The nanobody covers a largely oily patch on a carrier domain-containing protein from Paenibacillus. The patch spans helices and neighbouring loops, with polar and acidic side chains among the hydrophobic ones.

Target sequence: MSDFELEVRSKLQEIVGGLTSADVSEINDNVDLIQDIGLNSIDMIQLIVIVEQKFQIEIPAEDMIISNFQIYGKVIEYILEKVNVKGGDV

Starting nanobody: EVQLAESGGGLVEPGGSLRLSCAASGRNVSELLMGWGRQAPGKQRELVATILRGDRLLYVDSVKGRFTISRDNAKNTVYLQMNSLKPEDTAVYYCNAIELVGTTVTELSWGQGTQVTVSS

Computed backbone of the complex, before any changes:
Amino acid sequence: MSDFELEVRSKLQEIVGGLTSADVSEINDNVDLIQDIGLNSIDMIQLIVIVEQKFQIEIPAEDMIISNFQIYGKVIEYILEKVNVKGGDV
Amino acid sequence: EVQLAESGGGLVEPGGSLRLSCAASGRNVSELLMGWGRQAPGKQRELVATILRGDRLLYVDSVKGRFTISRDNAKNTVYLQMNSLKPEDTAVYYCNAIELVGTTVTELSWGQGTQVTVSS
């Protein structure tokens, strides 16, 4: 696992931890943030806003579907993908 | 302070359409993140659609392509156009208003809800 992926994972764990009182220290990639953690609609919007700020990305309209941000591992993959595209702009 | 009043719910057959309206007062809908949620009996309220910063439209997967959220700033009103309705869309639909300041999201209000029932 790259140092960058470790950083993304650490930051996302902190973000999710700030949105819930649940213990996120053992959060894994298959965790459903809505069904398992209990984030409500406002929490999901807060997640999207903070992810854009923390990772300096702008999520395009075609990607604005809840499932892209519902499963913890998919959020990680999405962030890694979008930051690589941003950083790889030639 | 923002007051929200939903309307447009009703009984409709599968495959039918409804248009929900949310009239707002106290604040301009153009200044807020406006959205719709729904709650089926025995379930938690779930997000349906939200107009985010930059007019980006967020949807839950089950309604993408069938529902369209929009707003009319002159009327201070938000709409949810619901097409190709299914029995699983049966719920009380709630309008909501959210304030975004910097990165802080604050829930301001939910309406009283409007019932949508999809049944043959």
């Amino acid at each position: 696992m790259s140092d960058f992926e470790l950083e993304v994972r650490s930051k996302l764990q902190e973000i999710v931890g700030g949105l819930t009182s649940a213990d996120v220290s053992e959060i894994n990639d298959n965790v459903d943030l809505i069904q398992d953690i209990g984030l409500n609609s406002i929490d999901m919007i807060q997640l999207i806003v903070i992810v854009e700020q923390k990772f300096q990305i702008e999520i395009p309209a075609e990607d604005m579907i809840i499932s892209n941000f519902q499963i913890y591992g998919k959020v990680i993959e999405y962030i890694l993908e979008k930051v690589n595209v941003k950083g790889g702009d030639v | 302070e923002v007051q929200l009043a939903e309307s447009g719910g009703g009984l409709v057959e599968p495959g039918g359409s409804l248009r929900l309206s949310c009239a707002a007062s106290g604040r301009n809908v153009s200044e807020l993140l406006m959205g719709w949620g729904r709650q089926a009996p025995g379930k938690q309220r779930e997000l349906v659609a939200t107009i985010l910063r930059g007019d980006r439209l967020l949807y839950v997967d089950s309604v993408k392509g069938r529902f369209t959220i929009s707003r009319d700033n002159a009327k201070n009103t938000v709409y949810l156009q619901m097409n190709s309705l299914k029995p699983e869309d049966t719920a009380v639909y709630y309008c909501n208003a959210i304030e975004l300041v910097g990165t802080t999201v604050t829930e301001l209000s939910w309406g009283q809800g409007t019932q949508v029932t999809v049944s043959s």

Every structure and binding effect here is a computational prediction, with no experimental measurement behind it. Numbering is sequential along each chain. Substitutions are always in the nanobody, and each variant builds on the running best, initially the starting design.

Problem: What does L57Y/I98F do? Leu57 in CDR2 grazes the target's Met64, and Ile98 in CDR3 rests on its Ile42.

Solution: The variant is expected to be a weaker binder. Phe98 reaches both Ile42 and Ile45 of the target, while Tyr57 stays peripheral. The contacts don't explain the decline.

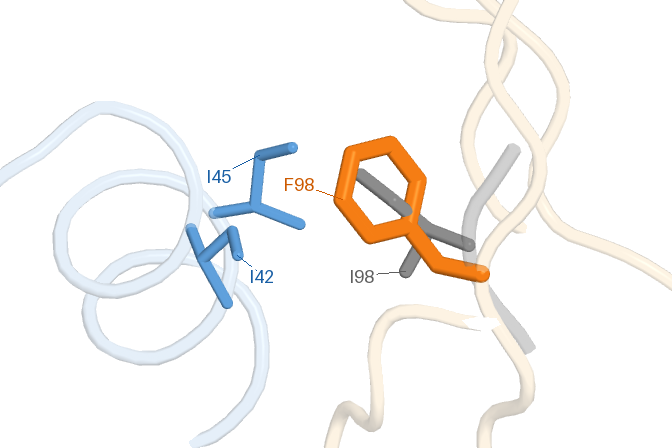
I98F beside the target's Ile42 and Ile45, with the old side chain gray, the new one orange and target residues blue. Only one of the repeated predictions is pictured each time, with dashes for its possible hydrogen bonds; a bond that most other predictions lack is treated as absent in the text.

Problem: How does G54R/T103H fare? Gly54 in CDR2 has no steady partner. Thr103 in CDR3 touches the target's Val49 and Gln53 and hydrogen-bonds through its backbone to Gln46.

Solution: A stronger binder is expected, and this becomes the running best. Arg54 forms a salt bridge with the target's Glu58, the likely gain. His103 keeps the target's Gln46 and Gln53, though it and Leu100 both ease off Val49.

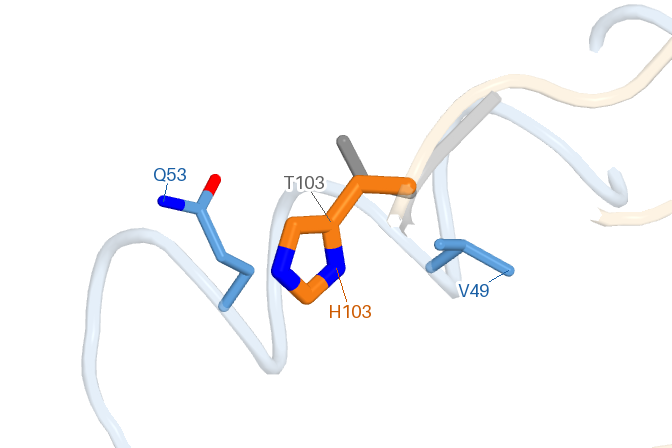
T103H with the target's Val49 and Gln53.

Problem: What about L33P/T104M? Leu33 in CDR1 only brushes the target's Ile45, as Thr104 does its Gln46.

Solution: The prediction is for a weaker binder. The pose shifts, with Pro33 on the target's Val49 and Met104 against a new patch including Ile15 and Ile50. The nanobody's Leu58 leaves the target's Ile48 and Ile65, so the new contacts may cost better ones.

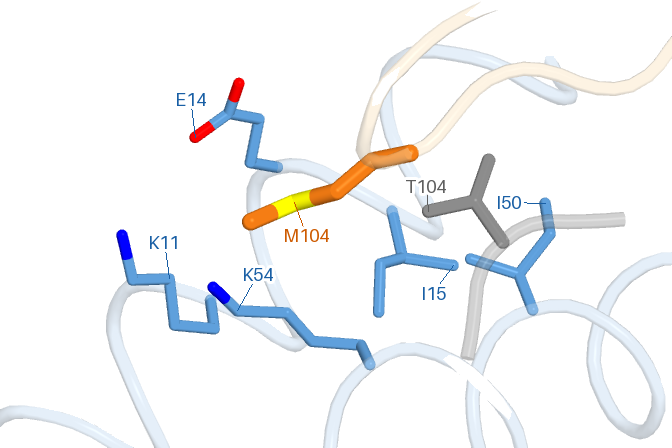
T104M near the target's Lys11, Glu14, Ile15, Ile50 and Lys54, with the old binder overlaid on the new pose.

Problem: What comes of H103Y/V105I? Both residues bond through their backbones to the target's Gln46. His103 also meets its Gln53, and Val105 its Ile45.

Solution: Expect a weaker binder. The side chains keep their partners, but both backbone bonds disappear, perhaps because the bulkier pair displaces the loop.

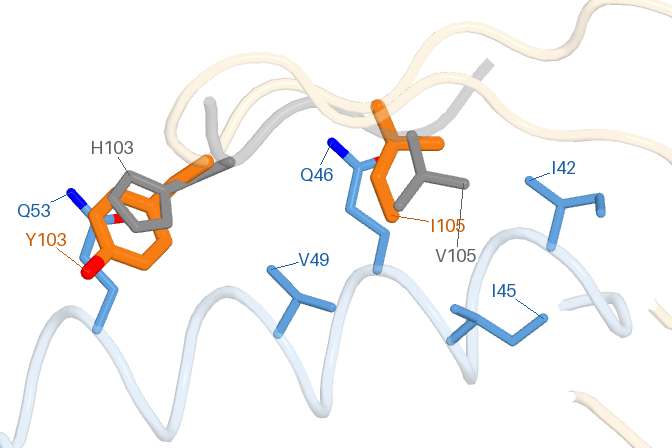
H103Y/V105I with the target's Ile45, Gln46 and Gln53.

Problem: How does R53K/R54T compare? Arg53 skims the target's Val49, and Arg54 pairs with its Glu58.

Solution: This is expected to be a much weaker binder. Neither new residue finds a steady partner. Threonine is short and uncharged, so the lost salt bridge is the likely cause.

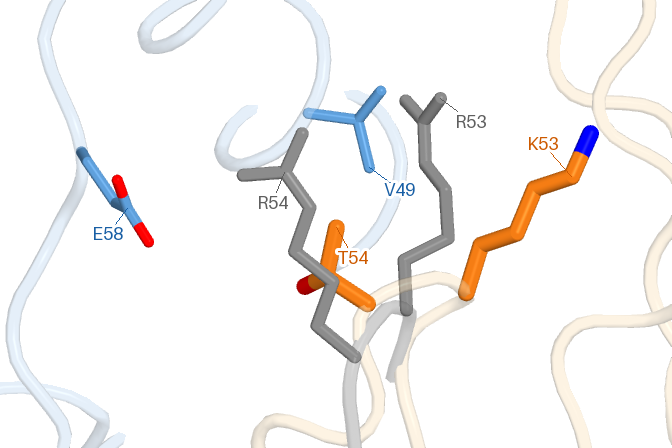
R53K/R54T with the target's Val49 and Glu58.

Problem: What follows from R56I/E107G? Arg56 in CDR2 forms a salt bridge with the target's Glu52, bonds to its Ile59 backbone and touches Met64. Glu107 in CDR3 lies against the target's Ile42.

Solution: A much weaker binder is predicted. Ile56 meets the target's Ala61 and Met64 but cannot make the polar links, and Gly107 loses Ile42. Either loss could matter, even though the nanobody's Arg54 picks up Glu52.

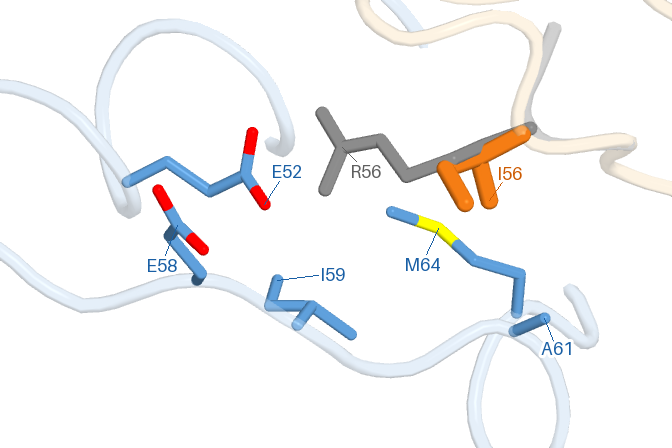
R56I with the target's Glu52, Ile59, Ala61 and Met64.

Problem: What happens with R54K/R56K? These arginines pair with the target's Glu58 and Glu52, respectively.

Solution: The variant is expected to be an equally strong binder, and the running best stands. The lysines keep both salt bridges and the bond to the target's Ile59, while the nanobody's Arg53 also engages Glu52. A long, positive side chain seems sufficient.

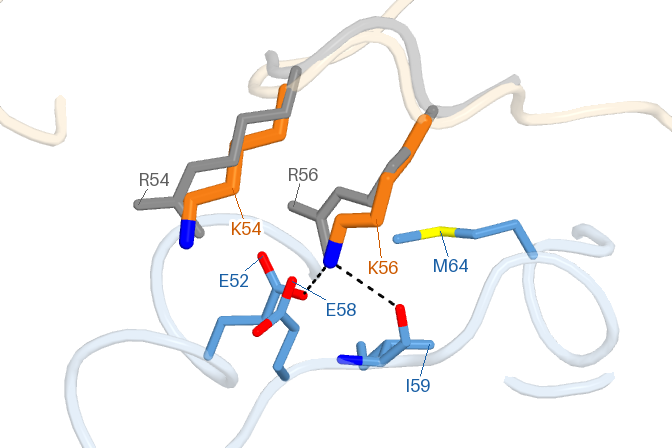
R54K/R56K with the target's Glu52, Glu58, Ile59 and Met64.

Problem: Where does L100A/V105L lead? Leu100 grazes the target's Val49, and Val105 sits on its Ile45 and Gln46.

Solution: It leads to what is expected to be a weaker binder. Leu105 keeps its partners and adds the target's Ile42, but Ala100 touches nothing steadily and Arg56 leaves the target's Met64. The contacts give no clear cause.

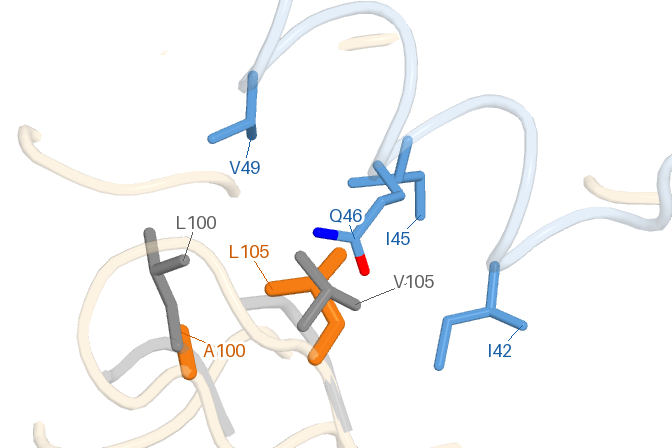
L100A/V105L with the target's Ile42, Ile45, Gln46 and Val49.

Problem: What does R53F/H103S change? Arg53 lies just within reach of the target's Val49, while His103 engages its Gln46 and Gln53.

Solution: The model points to a weaker binder. Phe53 merely brushes the target's Glu52. Ser103 keeps the backbone bond but leaves Gln53, which the nanobody's Gly102 now bonds to. Removing a positive charge near an acidic patch may hurt, as may shrinking position 103.

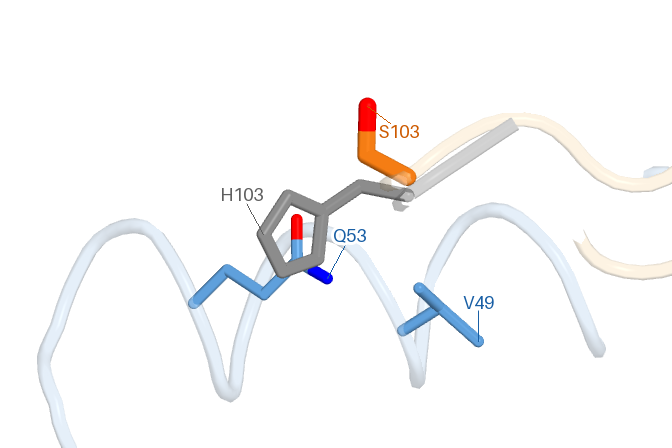
H103S with the target's Val49 and Gln53.

Problem: How does L100E/E107D turn out? Leu100 makes slight contact with the target's Val49, and Glu107 rests against its Ile42.

Solution: Expected to be a stronger binder, it becomes the running best. Asp107 retains the target's Ile42, and both Glu100 and Val105 settle on its Val49. With no new salt bridge, a better-seated CDR3 is a plausible reason.

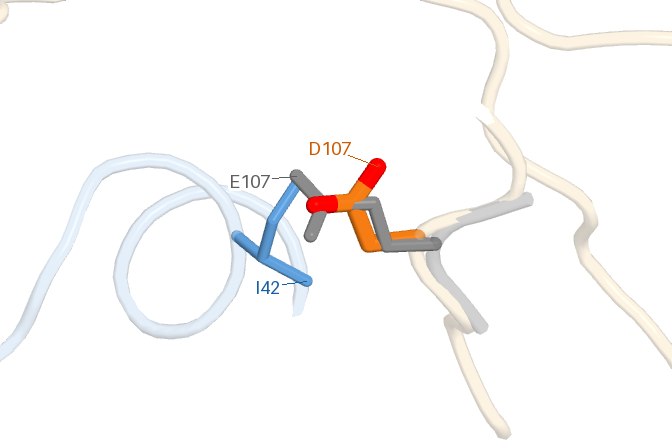
E107D beside the target's Ile42.

Problem: What is the effect of V105S/D107E? Val105 covers the target's Ile45, Gln46 and Val49, and Asp107 its Ile42.

Solution: A far weaker binder is expected. The pose shifts, and both positions lose their contacts. Glu107 was accommodated earlier, so suspicion falls on putting a small, polar serine against the oily helix.

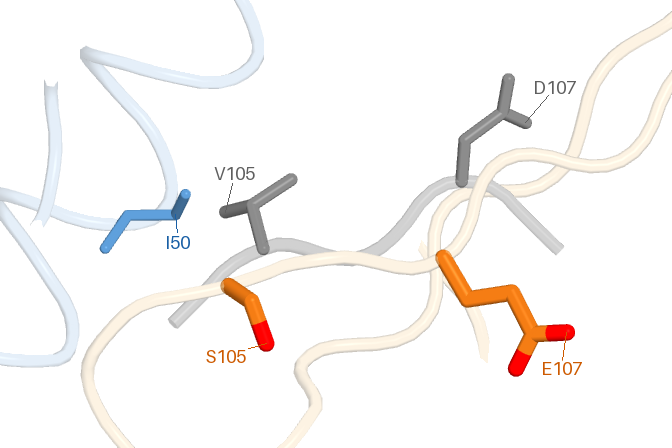
V105S/D107E with the target's Ile50, the old binder overlaid on the new pose.

Problem: What about L33I/N96S? Leu33 skims the target's Ile45, and Asn96 in CDR3 its Ile42.

Solution: This one is predicted to be a weaker binder. Ile33 remains marginal, Ser96 loses touch, and the nanobody's Val60 replaces Leu47 against the target's Ile66. These small changes leave the result unexplained.

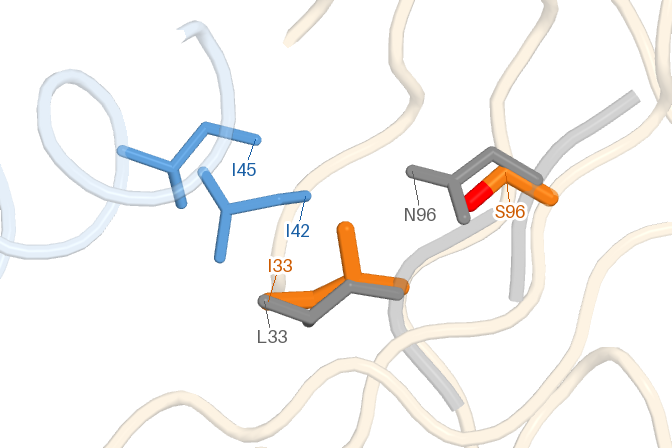
L33I/N96S with the target's Ile42 and Ile45.

Problem: How does L58I/E100Y fare? Leu58 in CDR2 nestles among the target's Ile48, Met64, Ile65 and Ile66, and Glu100 touches its Val49.

Solution: The expected result is a much weaker binder. Ile58 trades the target's Ile48 and Ile65 for Ile45, suggesting that leucine's shape suits this pocket better. Tyr100 keeps the target's Val49, but Val105 loses it.

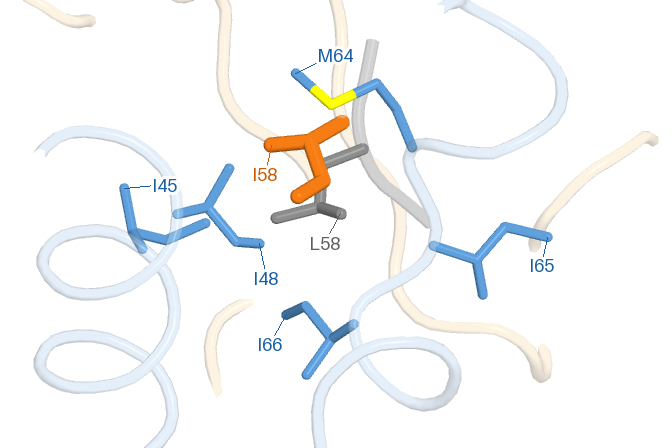
L58I among the target's Ile45, Ile48, Met64, Ile65 and Ile66.

Problem: What does L57Y/D107S do? Leu57 sits at the fringe of the target's Met64, and Asp107 meets its Ile42.

Solution: It is expected to make a far weaker binder. Ser107 loses the target's Ile42, as glycine did, and Tyr57 gains nothing. Tyr57 also appeared in an earlier setback, so both may contribute.

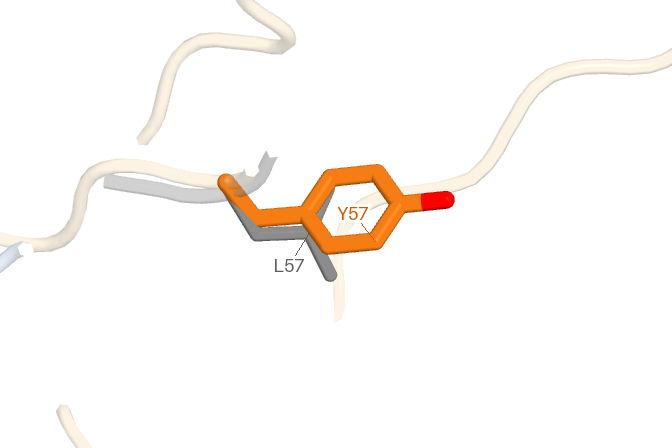
L57Y, with no target residue close enough to be drawn.

Problem: What comes of I98M/T104V? Ile98 rests on the target's Ile42, and Thr104 brushes its Gln46.

Solution: The variant is expected to be a stronger binder and takes over as the running best, despite some lost packing at the nanobody's Leu47 and Leu52. Met98 spans the target's Ile42 and Ile45, while Val104 stays marginal. Phe98 spanned them too, so methionine's flexibility may help, though neither was tried alone.

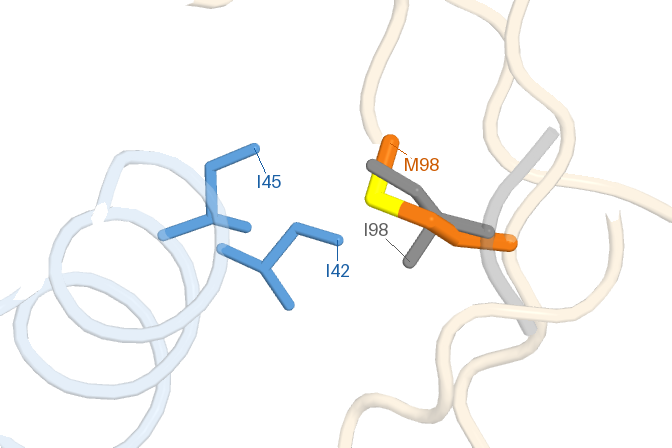
I98M with the target's Ile42 and Ile45.

Problem: How does R54S/Y59R compare? Arg54 pairs with the target's Glu58, and Tyr59 in CDR2 makes backbone-to-backbone hydrogen bonds with its Met64 and Ile66.

Solution: A much weaker binder is predicted. Arg59 keeps the backbone bonds, but Ser54 has no partner. As with threonine there, the missing salt bridge is a likely cause.

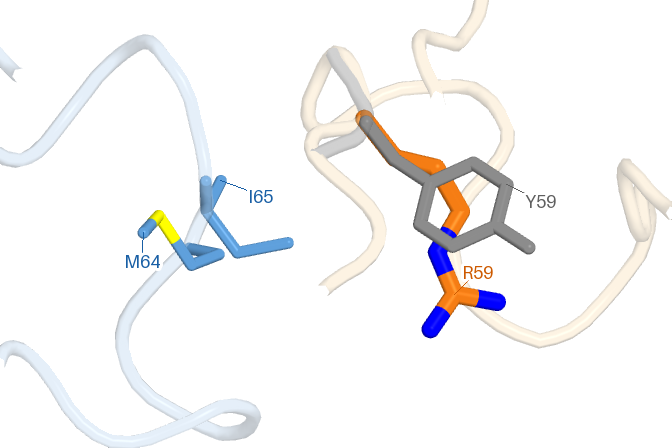
Y59R with the target's Met64 and Ile65.

Problem: What happens with R56S/L58M? Arg56 holds the target's Glu52 and Ile59, and Leu58 fills the pocket formed by its Ile48, Met64, Ile65 and Ile66.

Solution: Expect a far weaker binder. Ser56 loses both polar links, the nanobody's Arg54 loses its salt bridge too, and Met58 lets go of the target's Ile65. The broken charge pairs probably account for much of the drop.

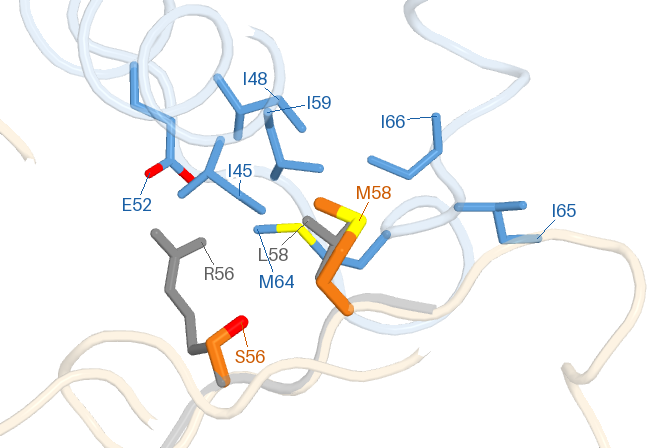
R56S/L58M with the target's Ile48, Glu52, Ile59, Met64, Ile65 and Ile66.

Problem: Where does Y59I/H103S lead? Tyr59 bonds to the target's backbone at Met64 and Ile66, and His103 meets its Gln46 and Gln53.

Solution: The variant is expected to be a much weaker binder. All those contacts survive, and Ser103 adds a hydrogen bond to the target's Gln53, so the contacts don't explain the fall.

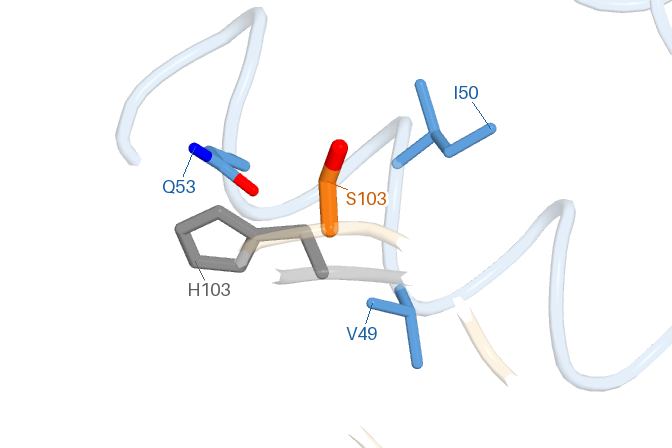
H103S with the target's Val49, Ile50 and Gln53.

The overall best carries G54R/I98M/L100E/T103H/T104V/E107D. It has a confidently modelled interface and is expected to be a much stronger binder than the start.

Final nanobody: EVQLAESGGGLVEPGGSLRLSCAASGRNVSELLMGWGRQAPGKQRELVATILRRDRLLYVDSVKGRFTISRDNAKNTVYLQMNSLKPEDTAVYYCNAMEEVGHVVTDLSWGQGTQVTVSS

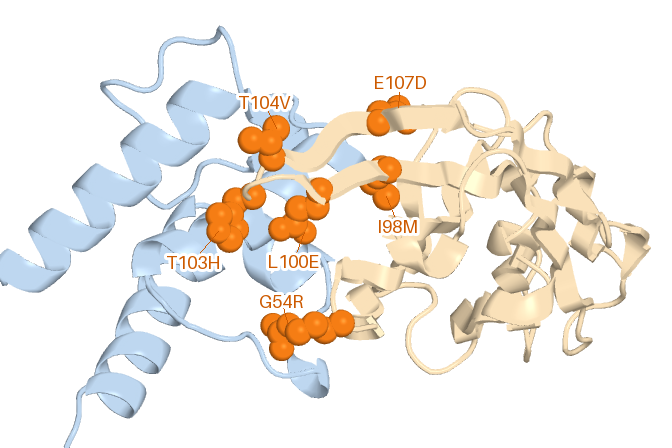
The final complex, with the target pale blue, the binder pale orange and side chains that differ from the start as orange spheres.

Because substitutions came in pairs, individual credit remains an inference. In CDR2, the predictions favor arginine or lysine at positions 54 and 56, facing the target's Glu58 and Glu52, and leucine at 58 in the hydrophobic pocket. They also favor keeping Tyr59, whose backbone pairs with the target's. The untested framework residues Leu47 and Asp61 add hydrogen bonds to the target's Ser41 and Ser67.

In CDR3, they favor Met98 over the target's Ile42 and Ile45, Glu100 at its Val49 and Asp107 at its Ile42, with His103 and a compact, hydrophobic Val105 holding their backbones to its Gln46. They argue against uncharged residues at 54 or 56, serine at 103 or 105, glycine or serine at 107, and extra bulk that gains contacts by shifting the pose.